Antibody mutations at the interface with a DUF2922 protein

The starting design is an antibody Fv that sits against a mostly helical patch of its target, a DUF2922 domain-containing protein from Staphylococcaceae. Every structure and outcome here is computed, and none is measured.

Target sequence: MAEKLVLTFNTEYDKKFNMTINDPKEGLTQADIVREANKIIAADVLRPSAGKPVSLISAKVIQTDTTVLL

Starting design: VH: QVQLVQSGAEVKKPGASVKVSCKAFGYTSTDYLMHWVRQAPGQGLEWVGWIYIKSGRTNYAQKFQGRVTMTRDTSISTAYMELSRLRSDDTAVYYCARDENFGMDLDIWGQGTMVTVSS VL: DIQMTQSPSSVSASVGDRVTIACRASESVITLVNWYQQRPGKAPQLLIYAADKLASGVPSRFSGSGSGTDFTLTINSLQPEDFATYYCQQSLSTRVTFGGGTKLEIK

The two are predicted to dock like this:
Amino acid sequence: MAEKLVLTFNTEYDKKFNMTINDPKEGLTQADIVREANKIIAADVLRPSAGKPVSLISAKVIQTDTTVLL
Amino acid sequence: QVQLVQSGAEVKKPGASVKVSCKAFGYTSTDYLMHWVRQAPGQGLEWVGWIYIKSGRTNYAQKFQGRVTMTRDTSISTAYMELSRLRSDDTAVYYCARDENFGMDLDIWGQGTMVTVSS
Amino acid sequence: DIQMTQSPSSVSASVGDRVTIACRASESVITLVNWYQQRPGKAPQLLIYAADKLASGVPSRFSGSGSGTDFTLTINSLQPEDFATYYCQQSLSTRVTFGGGTKLEIK
Repeated sequence: MAEKLVLTFNTEYDKKFNMTINDPKEGLTQADIVREANKIIAADVLRPSAGKPVSLISAKVIQTDTTVLL
Repeated sequence: QVQLVQSGAEVKKPGASVKVSCKAFGYTSTDYLMHWVRQAPGQGLEWVGWIYIKSGRTNYAQKFQGRVTMTRDTSISTAYMELSRLRSDDTAVYYCARDENFGMDLDIWGQGTMVTVSS
Repeated sequence: DIQMTQSPSSVSASVGDRVTIACRASESVITLVNWYQQRPGKAPQLLIYAADKLASGVPSRFSGSGSGTDFTLTINSLQPEDFATYYCQQSLSTRVTFGGGTKLEIK
């Protein structure tokens, strides 16, 4: 079972930017996620076309289960 | 032992600018936010903004956008806040405060700098 | 920005009393509320973070609780040195906001 952590940011142009982290570490709290998102915002190294991230909107874990039939 | 020491009291006239300094002792990392918070006499705490010491990126409260500039000099472990076009309602104690985990937890505060704006 | 509303604005209590201070956020902040103590003439000091976690060196008579929009700070067995003003602050957003403060007066 594969897990992805999807962080959704609001940008400086009032658009959305998604960042995906594969197989996130176990035991992450909501506070841990917020602190990492704030560091991403403060680091000012991302230049997505939607604009720089300025706030975290949501964080989701997506689980994918793949069954091979052939 | 981490300590933040701020510059001394300032008296200014309306329309002038003030620049307050905040020197960090006992802490060599640049990987933290320095916040600035002010408090008018008898009033509550008002967040002014933060600067990321490592990169120099800033985030200002909307009320101060266009009048405040935050800078730092990492070679002397010092952060600065400059407020321009001063008004009498800018009279306040200005604090610097450290946030080392990016959680907006202001764990170490400077002693405060009184800025008085009077005609 | 997220607005923080504190109540009451002031309270008088006696040594040994239990005091509760409330803070409400204009939208959910999960558990991300800090509390600060400010004694007269001093800088604020971090008291509680993440709603219920004591900062280093804070006596156990202080406790915090809440989630979502409603938060409380409780002082059990009030001591004379607890005369101060208390502020809540949301820590969800990088755009920090404080509550208006609660002045605690000791009789």

Numbering runs sequentially along each chain and follows no antibody scheme. Binder residues are marked VH or VL, and unmarked residues belong to the target.

In CDR-H3, VH F102 lies against target N38, K39 and A42 and hydrogen-bonds to N38 through its backbone, while VH N101 meets R35 and VH M104 meets N38. In CDR-H2, VH W50, VH Y52 and VH R57 gather around A42, with the arginine also hydrogen-bonding to the I41 backbone and forming a salt bridge with D44. VH D31 pairs with K39. The light chain rests on Q30, A31, V34 and N38. Each trial mutates the baseline, meaning the best design so far.

1. Is VH F102Q, in CDR-H3, likely to strengthen binding? No, it probably weakens it greatly. The phenylalanine covers target N38, K39 and A42, whereas the glutamine variant has no reliably modelled position on the target. A flexible polar side chain seems a poor substitute for a broad nonpolar ring here. The baseline stands.

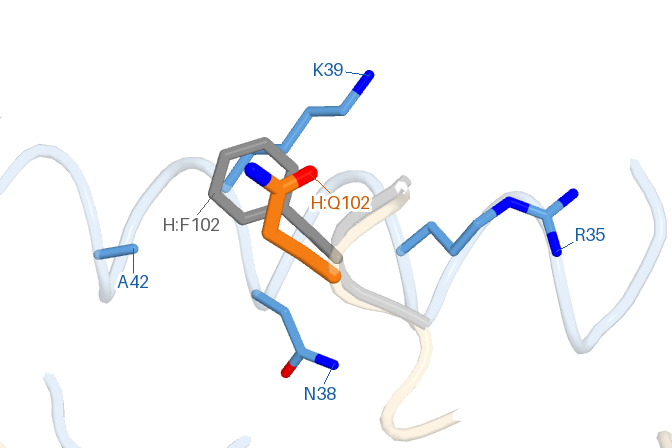
VH F102Q, with the old side chain in gray, the new one in orange, and target R35, N38, K39 and A42 in blue. In every panel, a dashed line is a polar contact in that particular model; the description keeps to bonds found in a majority of the models.

2. Does VH M104F, in CDR-H3, improve complementarity with the target? No, predicted binding is essentially unchanged. The ring rests on target N38, as the methionine does. Elsewhere, VH S55 gains a hydrogen bond to the A42 backbone, VH R57 is no longer near the like charge of K52, and VL T94 loses contact with N38. These shifts may offset one another, and methionine stays.

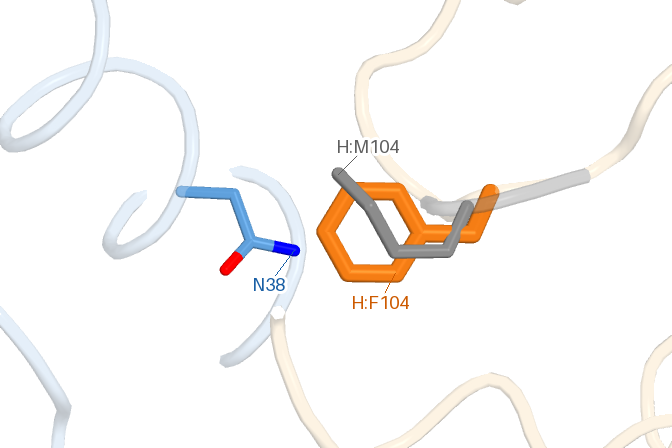
VH M104F beside target N38.

3. Is predicted binding preserved, improved or reduced following VH Y52E, in CDR-H2? It is sharply reduced. The tyrosine lies over target A42 and A43, and with glutamate the complex becomes too uncertain to describe. Alanines offer small nonpolar surfaces that suit a ring and have no charge to balance a carboxylate, which may explain the loss. Tyrosine is retained.

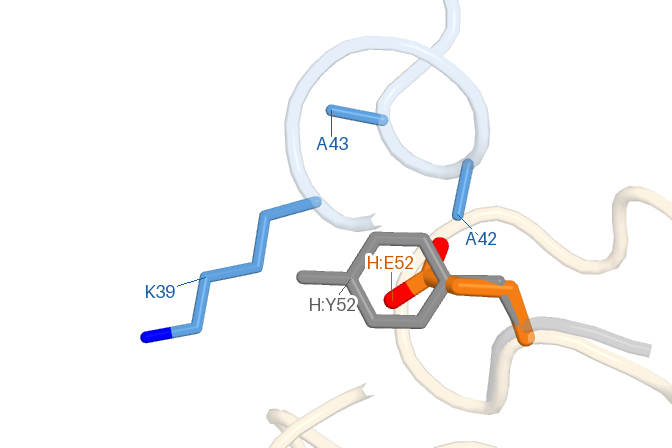
VH Y52E with target K39, A42 and A43.

4. How does VH G103E, in CDR-H3, stack up against the baseline on predicted binding? It falls behind. The glycine only grazes target R35 and N38, yet replacing it leaves no trustworthy arrangement of the complex. The loop may need glycine's backbone freedom or lack room for a side chain, though the contacts cannot settle this. Glycine stays.

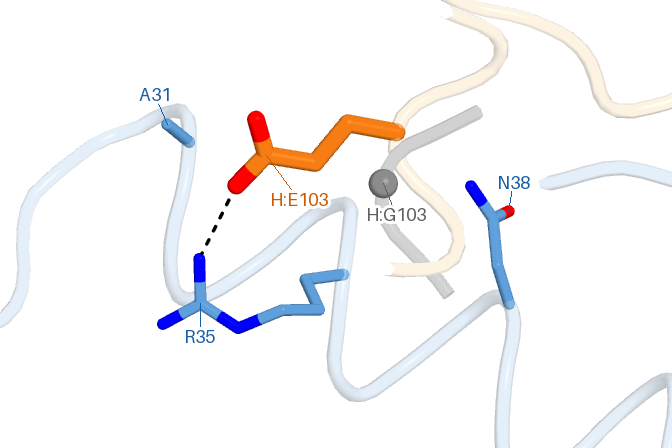
VH G103E with target A31, R35 and N38.

5. Is VH S55N, in CDR-H2, likely to strengthen binding? Yes, that is the prediction. Serine scarcely reaches target A42 and A43, while asparagine hydrogen-bonds to the backbone of both. These alanines lie at the end of a helix, where backbone carbonyls often lack partners, so the longer amide side chain plausibly supplies what they need. VH N55 enters the baseline.

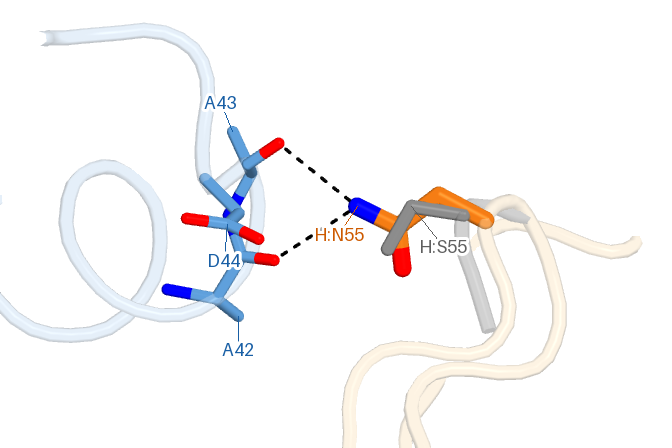
VH S55N with target A42, A43 and D44.

6. Does VL I30G, in CDR-L1, improve the fit at the interface? Yes, predicted binding improves. Isoleucine leans on target Q30 and glycine hardly meets it, but the backbone of neighboring VL T31 now hydrogen-bonds to Q30. Removing the branched side chain may let the loop settle into that bond. Farther away, the salt bridge from VH R57 to D44, which comes and goes between models, is regained, while VH D31 loses its bridge to K39 and VL L92 leaves V34. With so many shifts the cause is uncertain. VL G30 is carried forward.

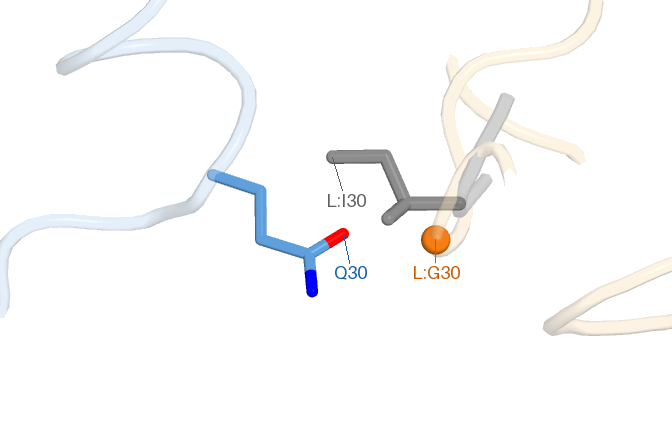
VL I30G beside target Q30.

7. Following VH N101W, in CDR-H3, is binding expected to be preserved, improved or reduced? Reduced, by a wide predicted margin. The asparagine sits against target R35, but the tryptophan variant cannot be placed on the target with confidence. Although tryptophan often stacks well on arginine, it is probably too bulky for this spot. The mutation is dropped.

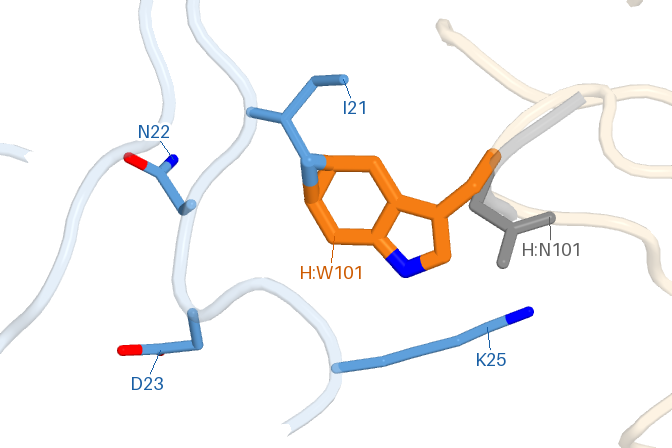
VH N101W, with the old binder laid onto the new pose and target I21, N22, D23 and K25 drawn.

8. Where does VL T94I, in CDR-L3, stand against the baseline on predicted binding? Ahead of it. Threonine contacts target N38, and isoleucine keeps that contact while extending to I41. Trading a hydroxyl for more hydrocarbon gives this nonpolar target residue a matching partner, which apparently outweighs the loss of the salt bridge between VH R57 and D44. VL I94 joins VH N55 and VL G30 in the baseline.

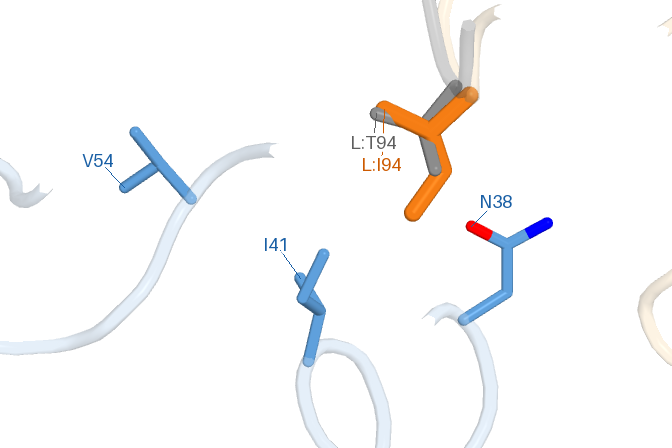
VL T94I with target N38, I41 and V54.

9. Is VH N101Q likely to strengthen binding? No, it is probably neutral. Glutamine keeps the amide on a longer side chain, but only brushes target R35 and K39, where asparagine rests against R35. That closer contact therefore seems to contribute little. The baseline keeps asparagine.

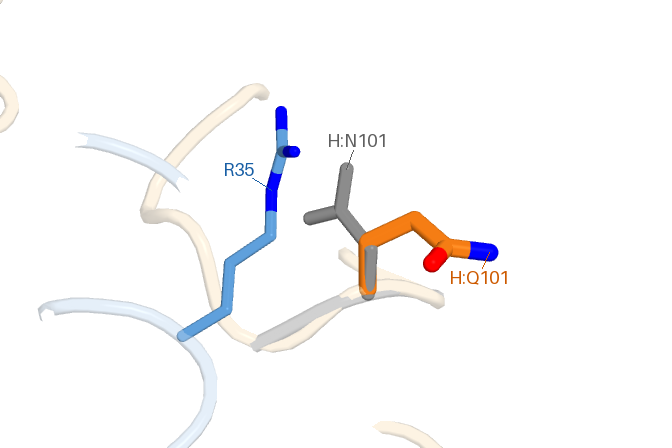
VH N101Q beside target R35.

10. Does VH N101S make the interface more complementary? No, computed binding stays about the same. The small serine also gives up the packing against target R35 for glancing contact with R35 and K39. Taken with the glutamine and tryptophan results, this suggests a position that accepts modest polar side chains but has no room for a large ring. Serine is not adopted.

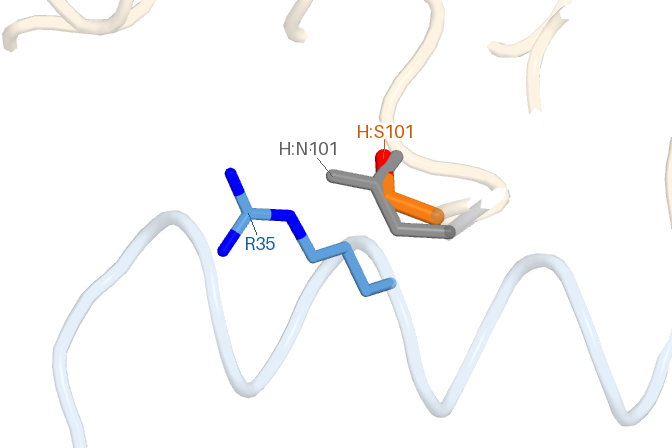
VH N101S beside target R35.

11. Does VH F102W preserve, improve or reduce predicted binding? It reduces it. In the current baseline, phenylalanine lies against target K39 and A42, with its backbone hydrogen-bonded to N38. Tryptophan keeps that bond and the K39 contact, and adds packing against R35 and N38, but no longer covers A42. The larger ring seems to fit less well despite its new contacts. Phenylalanine stays.

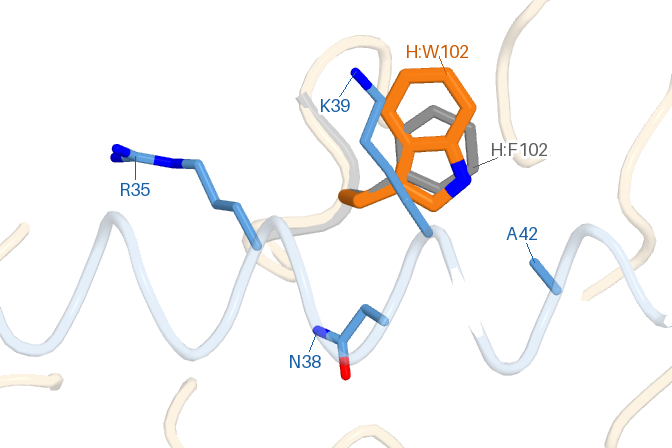
VH F102W with target R35, N38, K39 and A42.

12. How does VH M104H compare with the baseline on predicted binding? They are roughly level. Histidine replaces methionine's packing against target N38 with a hydrogen bond to the same residue. Polar groups must shed water to pair up, so a new hydrogen bond may bring no net gain. Methionine is kept.

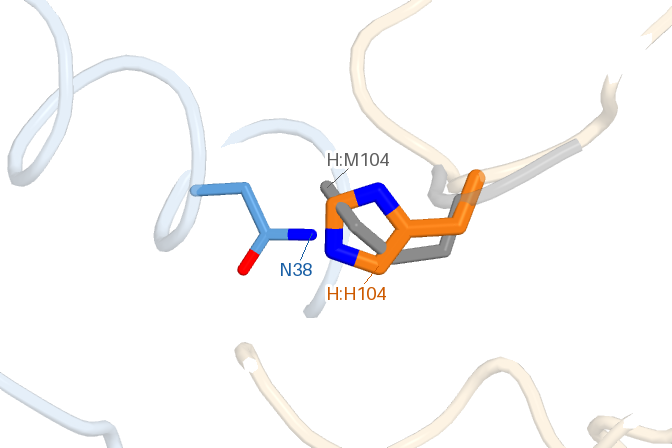
VH M104H beside target N38.

13. Is VL G30Y likely to tighten binding? No, it probably makes little difference. Tyrosine presses against target Q30, which glycine only skims, but VL T31 loses the backbone and side-chain hydrogen bonds it makes to Q30 in the baseline. This looks like an even exchange of hydrogen bonding for packing, and it shows that the position need not be small. Glycine remains.

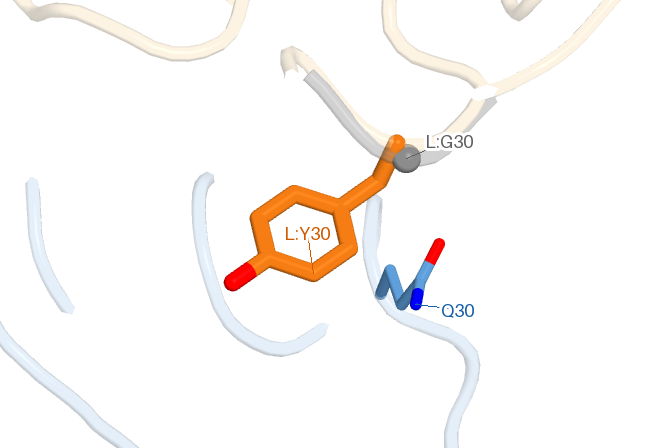
VL G30Y beside target Q30.

14. Does the framework mutation VL Y49Q improve complementarity with the target? No, modelled binding is about the same. Tyrosine and glutamine each make only marginal contact with target R35, so there appears to be little to gain or lose from this swap at the rim of the interface. The baseline is unchanged.

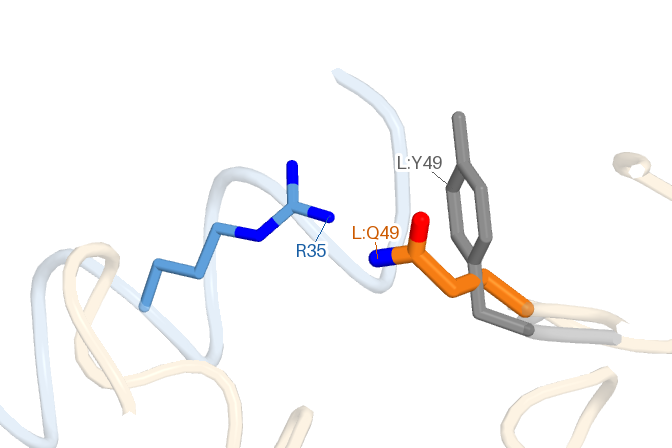
VL Y49Q beside target R35.

15. Is predicted binding preserved, improved or reduced after VH F102T? It is reduced. Threonine retains the backbone hydrogen bond to target N38, sits against N38 and K39, and adds a hydrogen bond to the R35 backbone. VH D31 also recovers its salt bridge with K39. As with tryptophan, however, the contact with A42 disappears, which suggests that the polar gains cannot replace a ring reaching that alanine. The mutation is set aside.

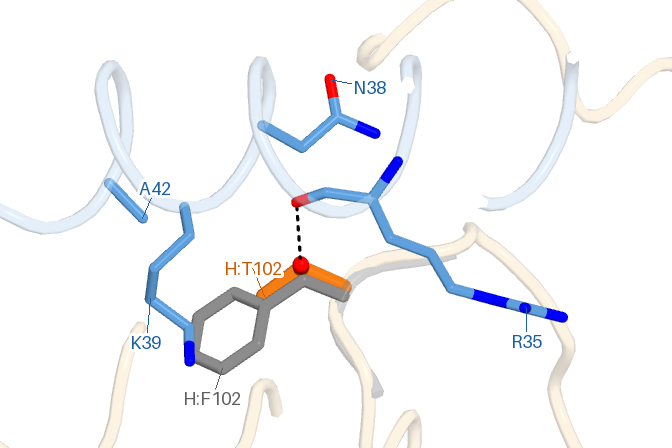
VH F102T with target R35, N38, K39 and A42.

16. How does VH N55G stack up against the baseline on computed binding? About even. Glycine has no lasting contact with the target, so the hydrogen bonds to the A42 and A43 backbone vanish. Meanwhile, nearby VH R57 settles against I41, hydrogen-bonds to its backbone and restores the salt bridge with D44. This compensation may be why glycine matches asparagine although serine trails it. Asparagine stays.

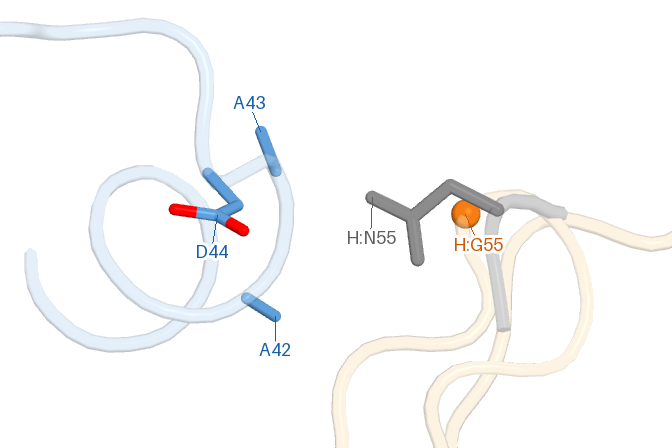
VH N55G with target A42, A43 and D44.

17. Is VL T31L, in CDR-L1, likely to strengthen binding? No, it is probably neutral. Leucine has no hydroxyl and loses threonine's side-chain hydrogen bond to target Q30, while the bond from the binder's backbone survives. The side-chain bond thus appears dispensable. Threonine is kept.

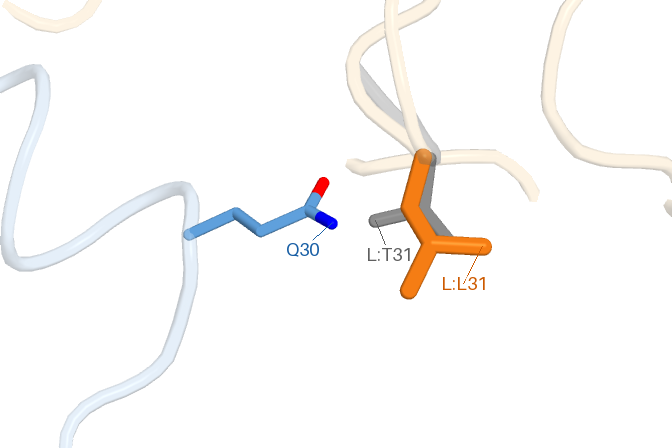
VL T31L beside target Q30.

The best design overall carries VH S55N, VL I30G and VL T94I. Its predicted binding is far better than that of the starting design, and its interface is modelled with confidence.

Final design: VH: QVQLVQSGAEVKKPGASVKVSCKAFGYTSTDYLMHWVRQAPGQGLEWVGWIYIKNGRTNYAQKFQGRVTMTRDTSISTAYMELSRLRSDDTAVYYCARDENFGMDLDIWGQGTMVTVSS VL: DIQMTQSPSSVSASVGDRVTIACRASESVGTLVNWYQQRPGKAPQLLIYAADKLASGVPSRFSGSGSGTDFTLTINSLQPEDFATYYCQQSLSIRVTFGGGTKLEIK

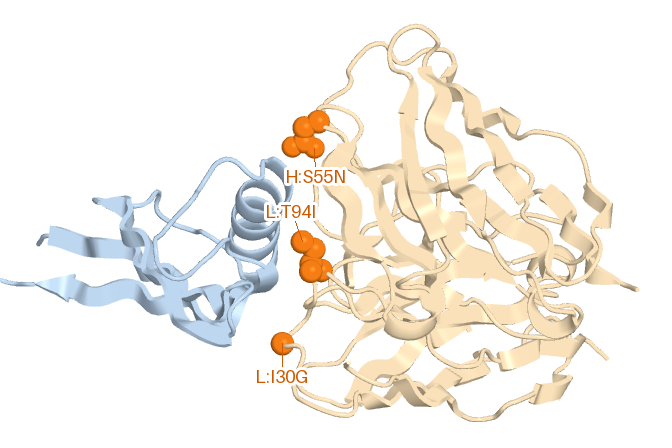
The whole final complex, with the target in pale blue, the binder in pale orange and the side chains that differ from the start as orange spheres.

The predictions favor a binder that covers the target's helical face around N38, K39, A42 and A43 with well-fitted aromatic rings. VH F102 and VH Y52 appear to carry this core. Phenylalanine does better than glutamine, threonine or tryptophan at VH 102, and tyrosine does far better than glutamate at VH 52. VH W50 on A42, VL L32 on Q30, A31 and V34, and a salt bridge from VH D105 to R35 also belong to the final interface, though no trial tests them.

Around that core, the predictions favor a nonpolar side chain at VL 94 long enough to reach I41, and asparagine at VH 55 to bond with the backbone at the helix end, although glycine there does about as well. At VL 30, glycine is preferred to isoleucine, with tyrosine a comparable alternative to glycine. There is latitude at VH 104 for methionine, phenylalanine or histidine, and at VH 101 for asparagine, glutamine or serine. Leucine at VL 31 and glutamine at VL 49 are tolerated too. The changes to avoid are replacing the phenylalanine at VH 102, putting glutamate at VH 52 or in place of VH G103, and introducing tryptophan at VH 101.